The target was the acyl-CoA-binding domain of Arabidopsis thaliana acyl-CoA-binding domain-containing protein 4: YPERFYAAASYVGLDGSDSSAKNVISKFPDDTALLLYALYQQATVGPCNTPKPSAWRPVEQSKWKSWQGLGTMPSIEAMRLFVKILEEDDPGWYS

The starting binder was an antibody Fv: VH: QVQLQQSGPRLVRPSQTLSLTCAISGDSVSSDGLLWSWIRQSPSRGLEWLGRTLYDDEWKNEYAVSVKSRITVNPDTSRNQFTLQLNSVTPEDTALYYCARVDTRKLGLDFDYWGQGTLVTVSS VL: QSALTQPASVSGSPGQSITISCTGTSSDIGSTDEVTWYQQHPDKAPKVLLYYVSKRGSGVSSRFSGSKSGNTASLTISGLQAEDQADYHCSSYGSDENLVFGGGTKLTVL

Heavy- and light-chain residues carry the prefixes H: and L:, target residues carry none, and numbering is sequential along each chain. Every structure and effect reported here was computed, not measured.

The site centred on a loop bearing Ala55, Trp56 and Arg57, followed by helical Pro58 and Val59. In the starting model, heavy-chain side chains surrounded Trp56, while the light chain met Arg57 and Val59. Lys52 and Lys65 paired with heavy-chain aspartates, and Asp30 and Leu34 offered a further helical patch. Each variant was built on and compared with the best design so far, termed the reference.

## Variant 1: CDR-H3 and CDR-L3

The variant with H:Asp110Asn and L:Ser95Glu was predicted to perform better than the starting design. L:Ser95 had no steady contact, whereas the glutamate formed a backbone hydrogen bond with Arg57. H:Asn110 gave up a marginal contact with Pro58, against which H:Leu109 now packed. L:Tyr93 gained a hydrogen bond to the Trp56 backbone, although CDR-L1 lost its polar bonds to Arg57 and Val59. Neither change could be credited alone, and both were carried forward.

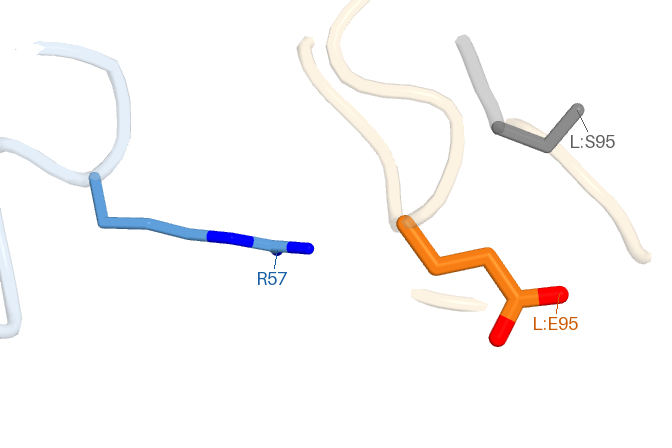
L:Ser95Glu is shown near Arg57, with the old binder laid onto the new pose, the old side chain gray, the new one orange and the target blue. In every panel, a dashed line is a polar contact in that particular model; the text counts only contacts that most of the models share.

## Variant 2: CDR-H1 and CDR-L2

As a result of H:Asp32Tyr and L:Lys55Asn, predicted affinity fell sharply. In the reference, H:Asp32 formed salt bridges with Lys52 and Lys65, while L:Lys55 paired with Asp30 and bonded to the backbone of Ile25 and Phe28. Removing two complementary charges was a plausible cause, but the variant could not be placed reliably on the target. Both changes were dropped.

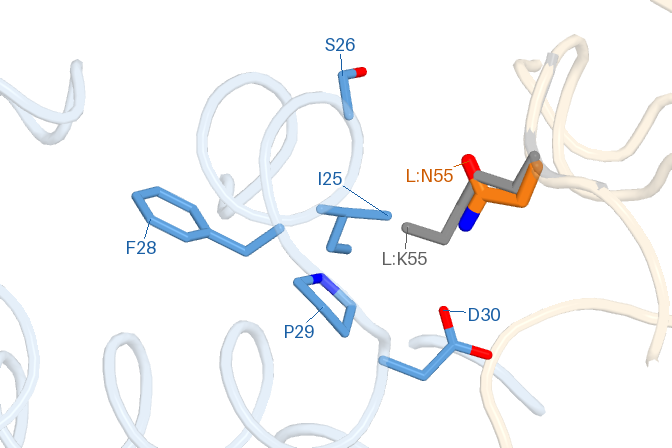
L:Lys55Asn is shown with Ile25, Phe28 and Asp30, the variant laid onto the earlier pose.

## Variant 3: CDR-H2 and CDR-L1

H:Lys60Glu with L:Glu34Tyr was flagged in the prediction as probably far looser than the reference. H:Lys60 had lain against Trp56 and L:Glu34 against Val59. The charge reversal or the bulkier ring may have disturbed that packing, though no dependable complex emerged to show it. The reference stood.

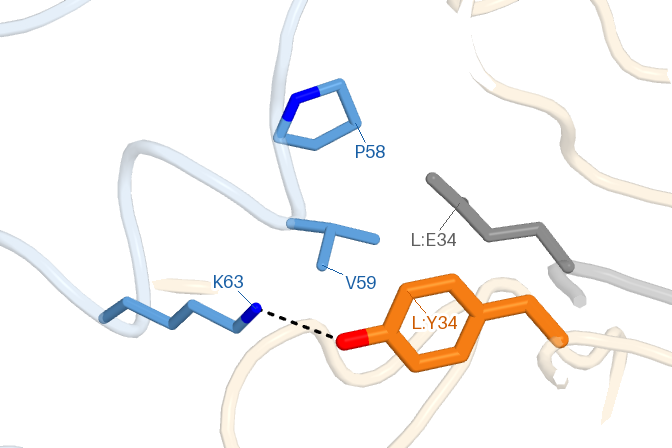
L:Glu34Tyr is shown with Pro58, Val59 and Lys63.

## Variant 4: CDR-H2, CDR-L2 and CDR-L3

Against the reference, the combination of H:Asn61Tyr, L:Tyr52Val and L:Glu95Tyr likely lost on modelled binding. L:Tyr95 kept the backbone bond with Arg57 and added packing, and H:Tyr61 remained peripheral. The smaller L:Val52, however, no longer reached Ile25, which also lost its contacts with H:Leu107 and L:Lys55. Uncovering Ile25 may have outweighed the gain, and the changes were discarded.

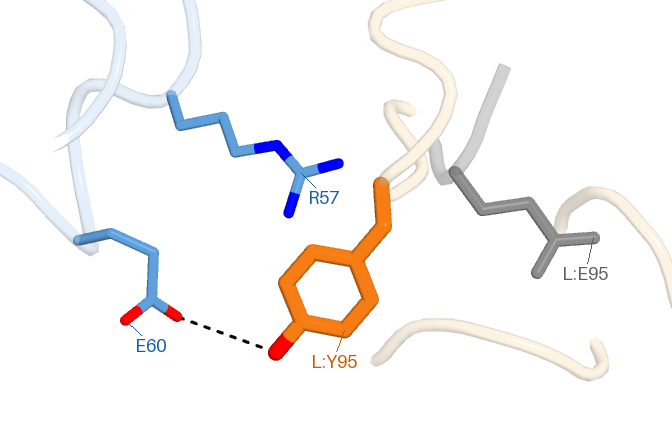
L:Glu95Tyr is shown with Arg57 and Glu60.

## Variant 5: CDR-H2 and CDR-H3

Bearing H:Asp56Ser and H:Leu107Phe, the binder was expected to bind far less strongly. Serine could not replace the salt bridge from H:Asp56 to Lys52, and phenylalanine may have fitted poorly where leucine had nestled among Ile25, Asp30 and Leu34. The modelled arrangement was too uncertain to test either explanation, and neither change was kept.

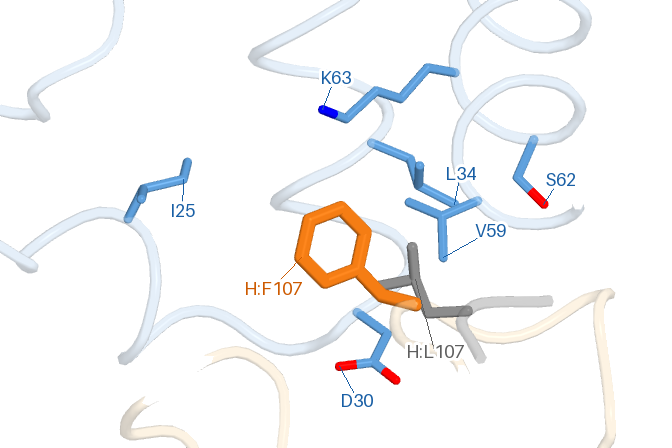
H:Leu107Phe is shown among Ile25, Asp30, Leu34 and Val59.

## Variant 6: CDR-L3

Modelling L:Gly94Ala suggested essentially unchanged binding. Glycine had only grazed Arg57, whereas alanine formed a backbone hydrogen bond with it, and L:Glu97 gained packing against Trp56. These added contacts brought no evident benefit, so the reference was retained.

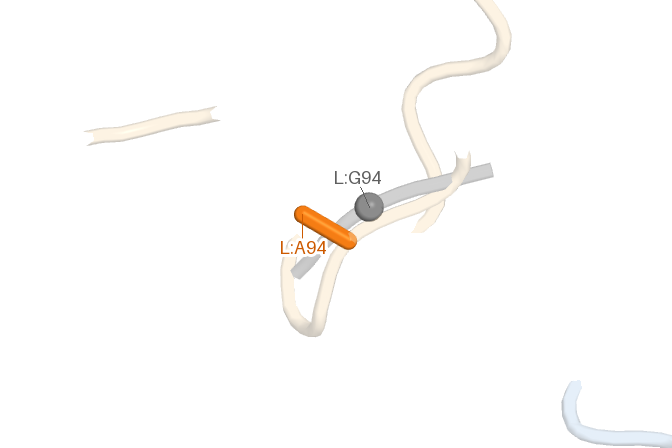
L:Gly94Ala is shown with no target residue near enough to be drawn.

## Variant 7: CDR-L3

The variant combining L:Tyr93Leu, L:Gly94Ala and L:Glu97Ser was predicted to outperform the reference. L:Leu93 exchanged a hydrogen bond to the Trp56 backbone for packing against Arg57. L:Ala94 gained a backbone bond with Arg57 as L:Glu95 lost its own, and L:Ser97 replaced a salt bridge and packing at that arginine with a hydrogen bond.

Arginine has a hydrocarbon stem as well as a charged tip, which may explain why a mix of nonpolar and neutral polar partners suited it. Because the alanine alone had been neutral, the gain apparently required at least one of the other changes. All three were carried forward.

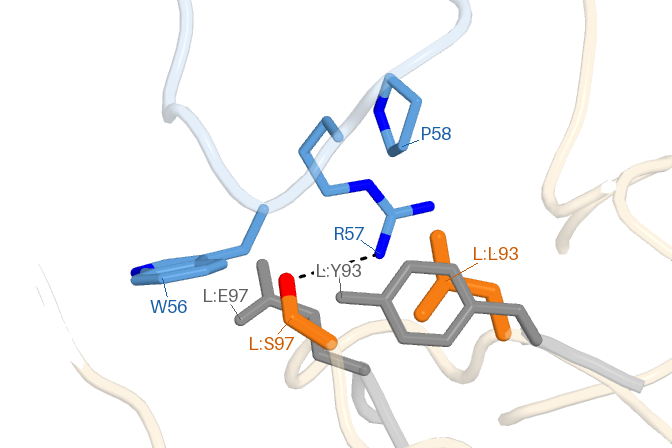
L:Tyr93Leu and L:Glu97Ser are shown with Trp56, Arg57 and Pro58.

## Variant 8: CDR-H2 and CDR-L3

Following H:Arg52Tyr and L:Leu93Ile, computed affinity decreased greatly. H:Tyr52 still touched Trp56, but L:Ile93 contacted Trp56 in place of Arg57. The tryptophan lost H:Leu54, H:Lys60 and H:Glu62 as partners and gained H:Trp49, L:Ser97 and L:Leu99. This suggested a less favorable seating of the target loop, and the changes were rejected.

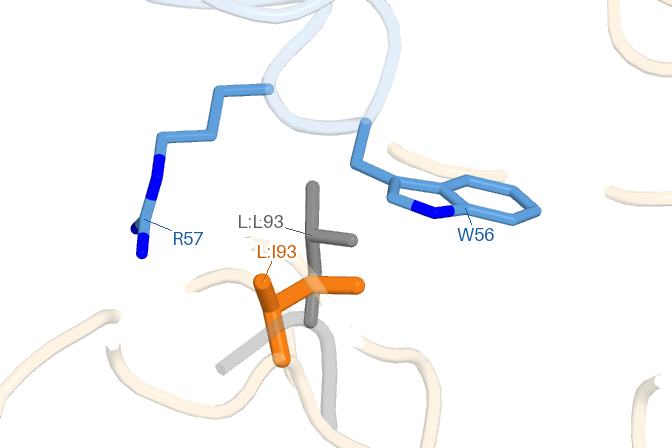
L:Leu93Ile is shown with Trp56 and Arg57, the old binder laid onto the new pose.

## Variant 9: CDR-H3 and CDR-L1

H:Leu107Tyr with L:Thr32Ala was modelled as probably looser than the reference. The tyrosine kept Asp30 and Leu34, added a backbone bond with Asp30 and reached Ala33 and Lys63, but gave up the hydrophobic Ile25 and Val59. Arg57 lost a faint contact with L:Thr32 and its hydrogen bond with L:Ser97. Either set of losses could have contributed, and the reference stood.

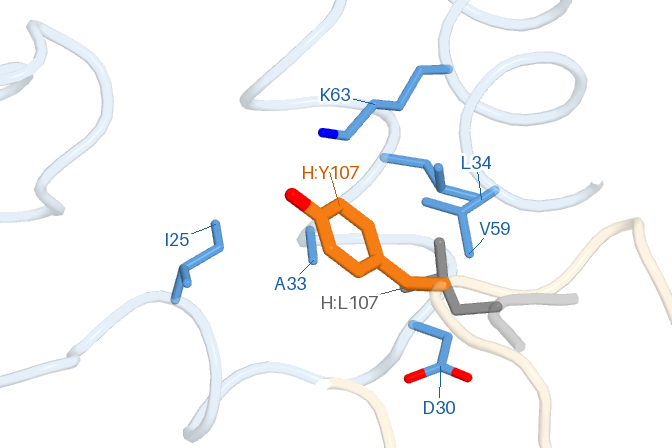
H:Leu107Tyr is shown with Ile25, Asp30, Ala33, Leu34, Val59 and Lys63.

## Variant 10: CDR-H2

Against the reference, H:Leu54Arg likely won on predicted binding. Arginine preserved the packing against Ala55 and Trp56 and added hydrogen bonds to the Ala55 backbone and Gln61. Nearby, H:Asp56 gained contact with Ala55, and H:Asp57 formed a salt bridge with Lys52. A long stem ending in hydrogen-bond donors apparently suited this position enough to offset the like charge of neighboring Lys65. The change was carried forward.

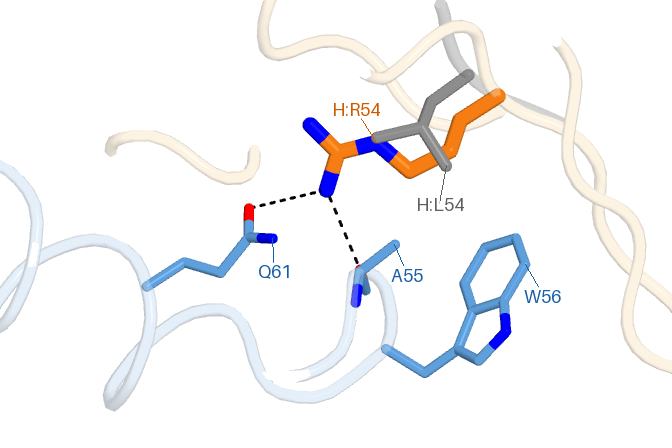
H:Leu54Arg is shown with Ala55, Trp56 and Gln61.

## Variant 11: CDR-H1, CDR-L1 and CDR-L3

Carrying H:Leu35Phe, L:Glu34Leu and L:Ala94Gly, the binder was predicted to bind much more weakly. In the reference, H:Leu35 rested against Trp56, L:Glu34 contacted Val59 and formed a salt bridge with Arg57, and L:Ala94 made a backbone bond with Arg57. Crowding the tryptophan or loosening the hold on the arginine were possible causes, unresolved without a trustworthy structure. None of the changes was kept.

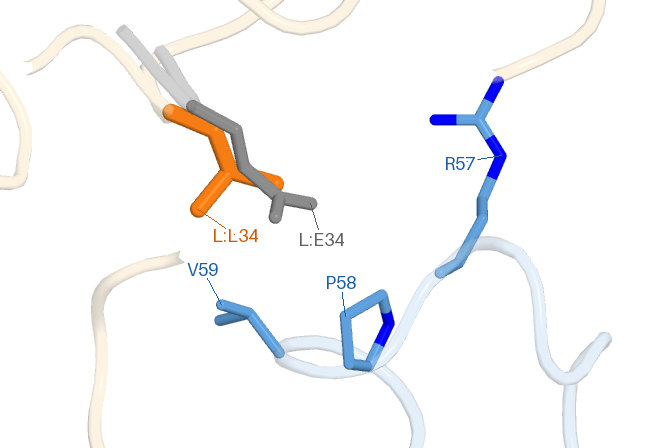
L:Glu34Leu is shown with Arg57, Pro58 and Val59.

## Variant 12: Light-chain framework

The calculation for L:Tyr51Leu suggested poorer binding. Tyrosine had both packed against Asp30 and hydrogen-bonded to it, whereas the shorter, nonpolar leucine made no steady contact. H:Arg54 also lost Gln61 and H:Leu107 lost Val59. New hydrogen bonds elsewhere, to Trp56 and the Ser20 backbone, evidently did not compensate, and the tyrosine was retained.

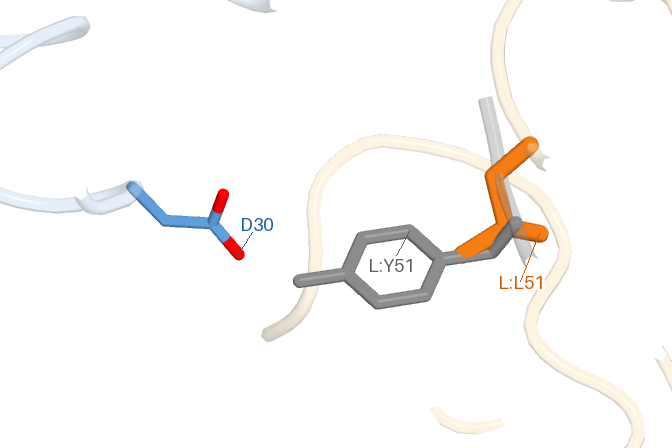
L:Tyr51Leu is shown with Asp30.

## Variant 13: CDR-H3

The H:Leu107His variant was predicted to perform far worse than the reference. Leucine had contacted Ile25, Asp30, Leu34 and Val59, while the variant found no convincing placement. A polar ring probably suited this largely hydrophobic patch poorly. Together with the phenylalanine and tyrosine variants, which included other changes, this pointed to an aliphatic preference. Leucine was kept.

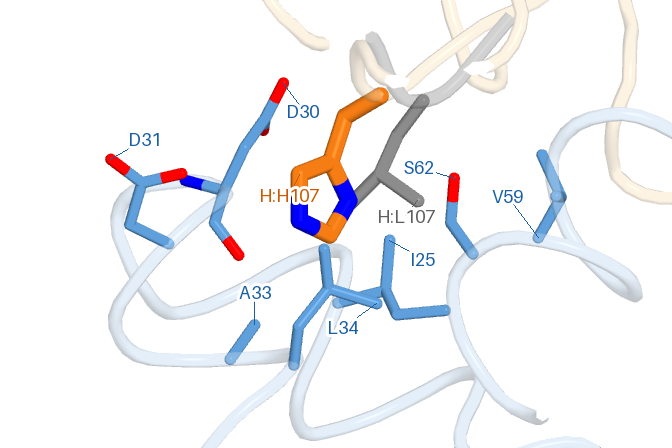
H:Leu107His is shown among Ile25, Asp30, Leu34 and Val59, the variant laid onto the earlier pose.

## Variant 14: CDR-H2 and CDR-L3

With the reversions H:Arg54Leu and L:Leu93Tyr, expected affinity dropped steeply. H:Leu54 only brushed Ala55, H:Asp56 lost Ala55 and Gln61, and H:Leu35 lost Trp56. L:Tyr93 spread across Trp56, Arg57 and Pro58, and H:Trp49 reached Trp56, but this seemingly could not replace the CDR-H2 network. Neither reversion was adopted.

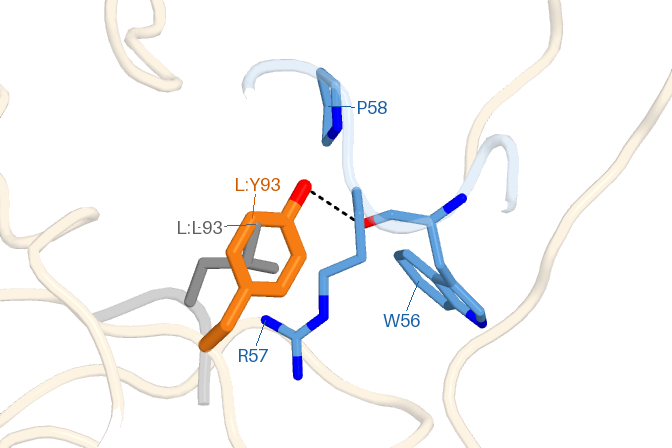
L:Leu93Tyr is shown with Trp56, Arg57 and Pro58.

## Variant 15: CDR-H2 and CDR-L3

The combination of H:Asn61Met, L:Ala94Gln and L:Ser97Glu was computed to be probably much looser than the reference. Both light-chain positions lost their hydrogen bonds with Arg57, and L:Glu34 lost its salt bridge to it. H:Met61 gave up only a marginal contact with Trp56, so release of Arg57 seemed the likelier cause. The changes were dropped.

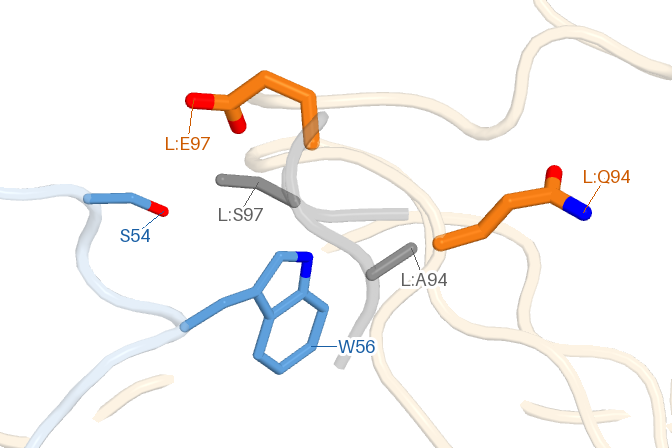
L:Ser97Glu and L:Ala94Gln are shown with Ser54 and Trp56, the old binder laid onto the new pose.

## Final design and site preferences

Variant 10 was the best design, with far better predicted binding than the start. It carried H:Leu54Arg, H:Asp110Asn, L:Tyr93Leu, L:Gly94Ala, L:Ser95Glu and L:Glu97Ser.

Its sequence was: VH: QVQLQQSGPRLVRPSQTLSLTCAISGDSVSSDGLLWSWIRQSPSRGLEWLGRTRYDDEWKNEYAVSVKSRITVNPDTSRNQFTLQLNSVTPEDTALYYCARVDTRKLGLNFDYWGQGTLVTVSS VL: QSALTQPASVSGSPGQSITISCTGTSSDIGSTDEVTWYQQHPDKAPKVLLYYVSKRGSGVSSRFSGSKSGNTASLTISGLQAEDQADYHCSSLAEDSNLVFGGGTKLTVL

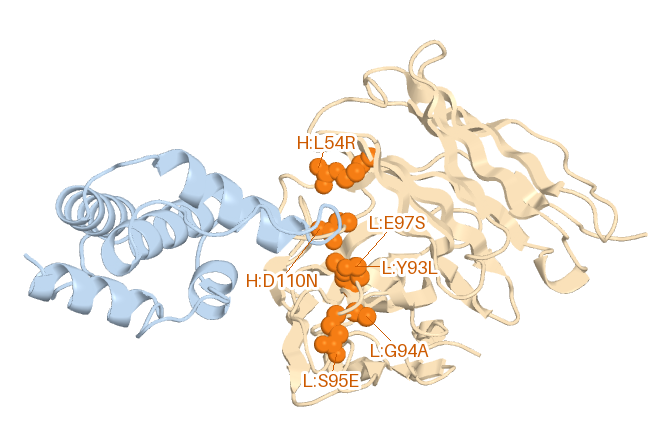
The final complex is shown with the target pale blue, the binder pale orange and side chains that differ from the start as orange spheres.

The predictions favored a binder that held three areas together. Around Trp56, they favored packing from H:Leu35, H:Arg52, H:Lys60 and H:Glu62, a long hydrogen-bond donor at H:54, and acidic H:Asp56 and H:Asp57 facing Lys52. At Arg57, they favored leucine at L:93, small residues at L:94 and L:97, and acidic L:Glu34. Around Ile25 and Asp30, they favored aliphatic H:Leu107, the ring and hydroxyl of L:Tyr51, aromatic L:Tyr52 and basic L:Lys55.

Single changes supported the preferences at H:54, H:107 and L:51, while the others were inferred from contacts and combined changes. The predictions argued against rings at H:107, removing the charges that faced Lys52 and Asp30, and gaining contacts at the cost of uncovering Ile25 or shifting Trp56 from its heavy-chain seat.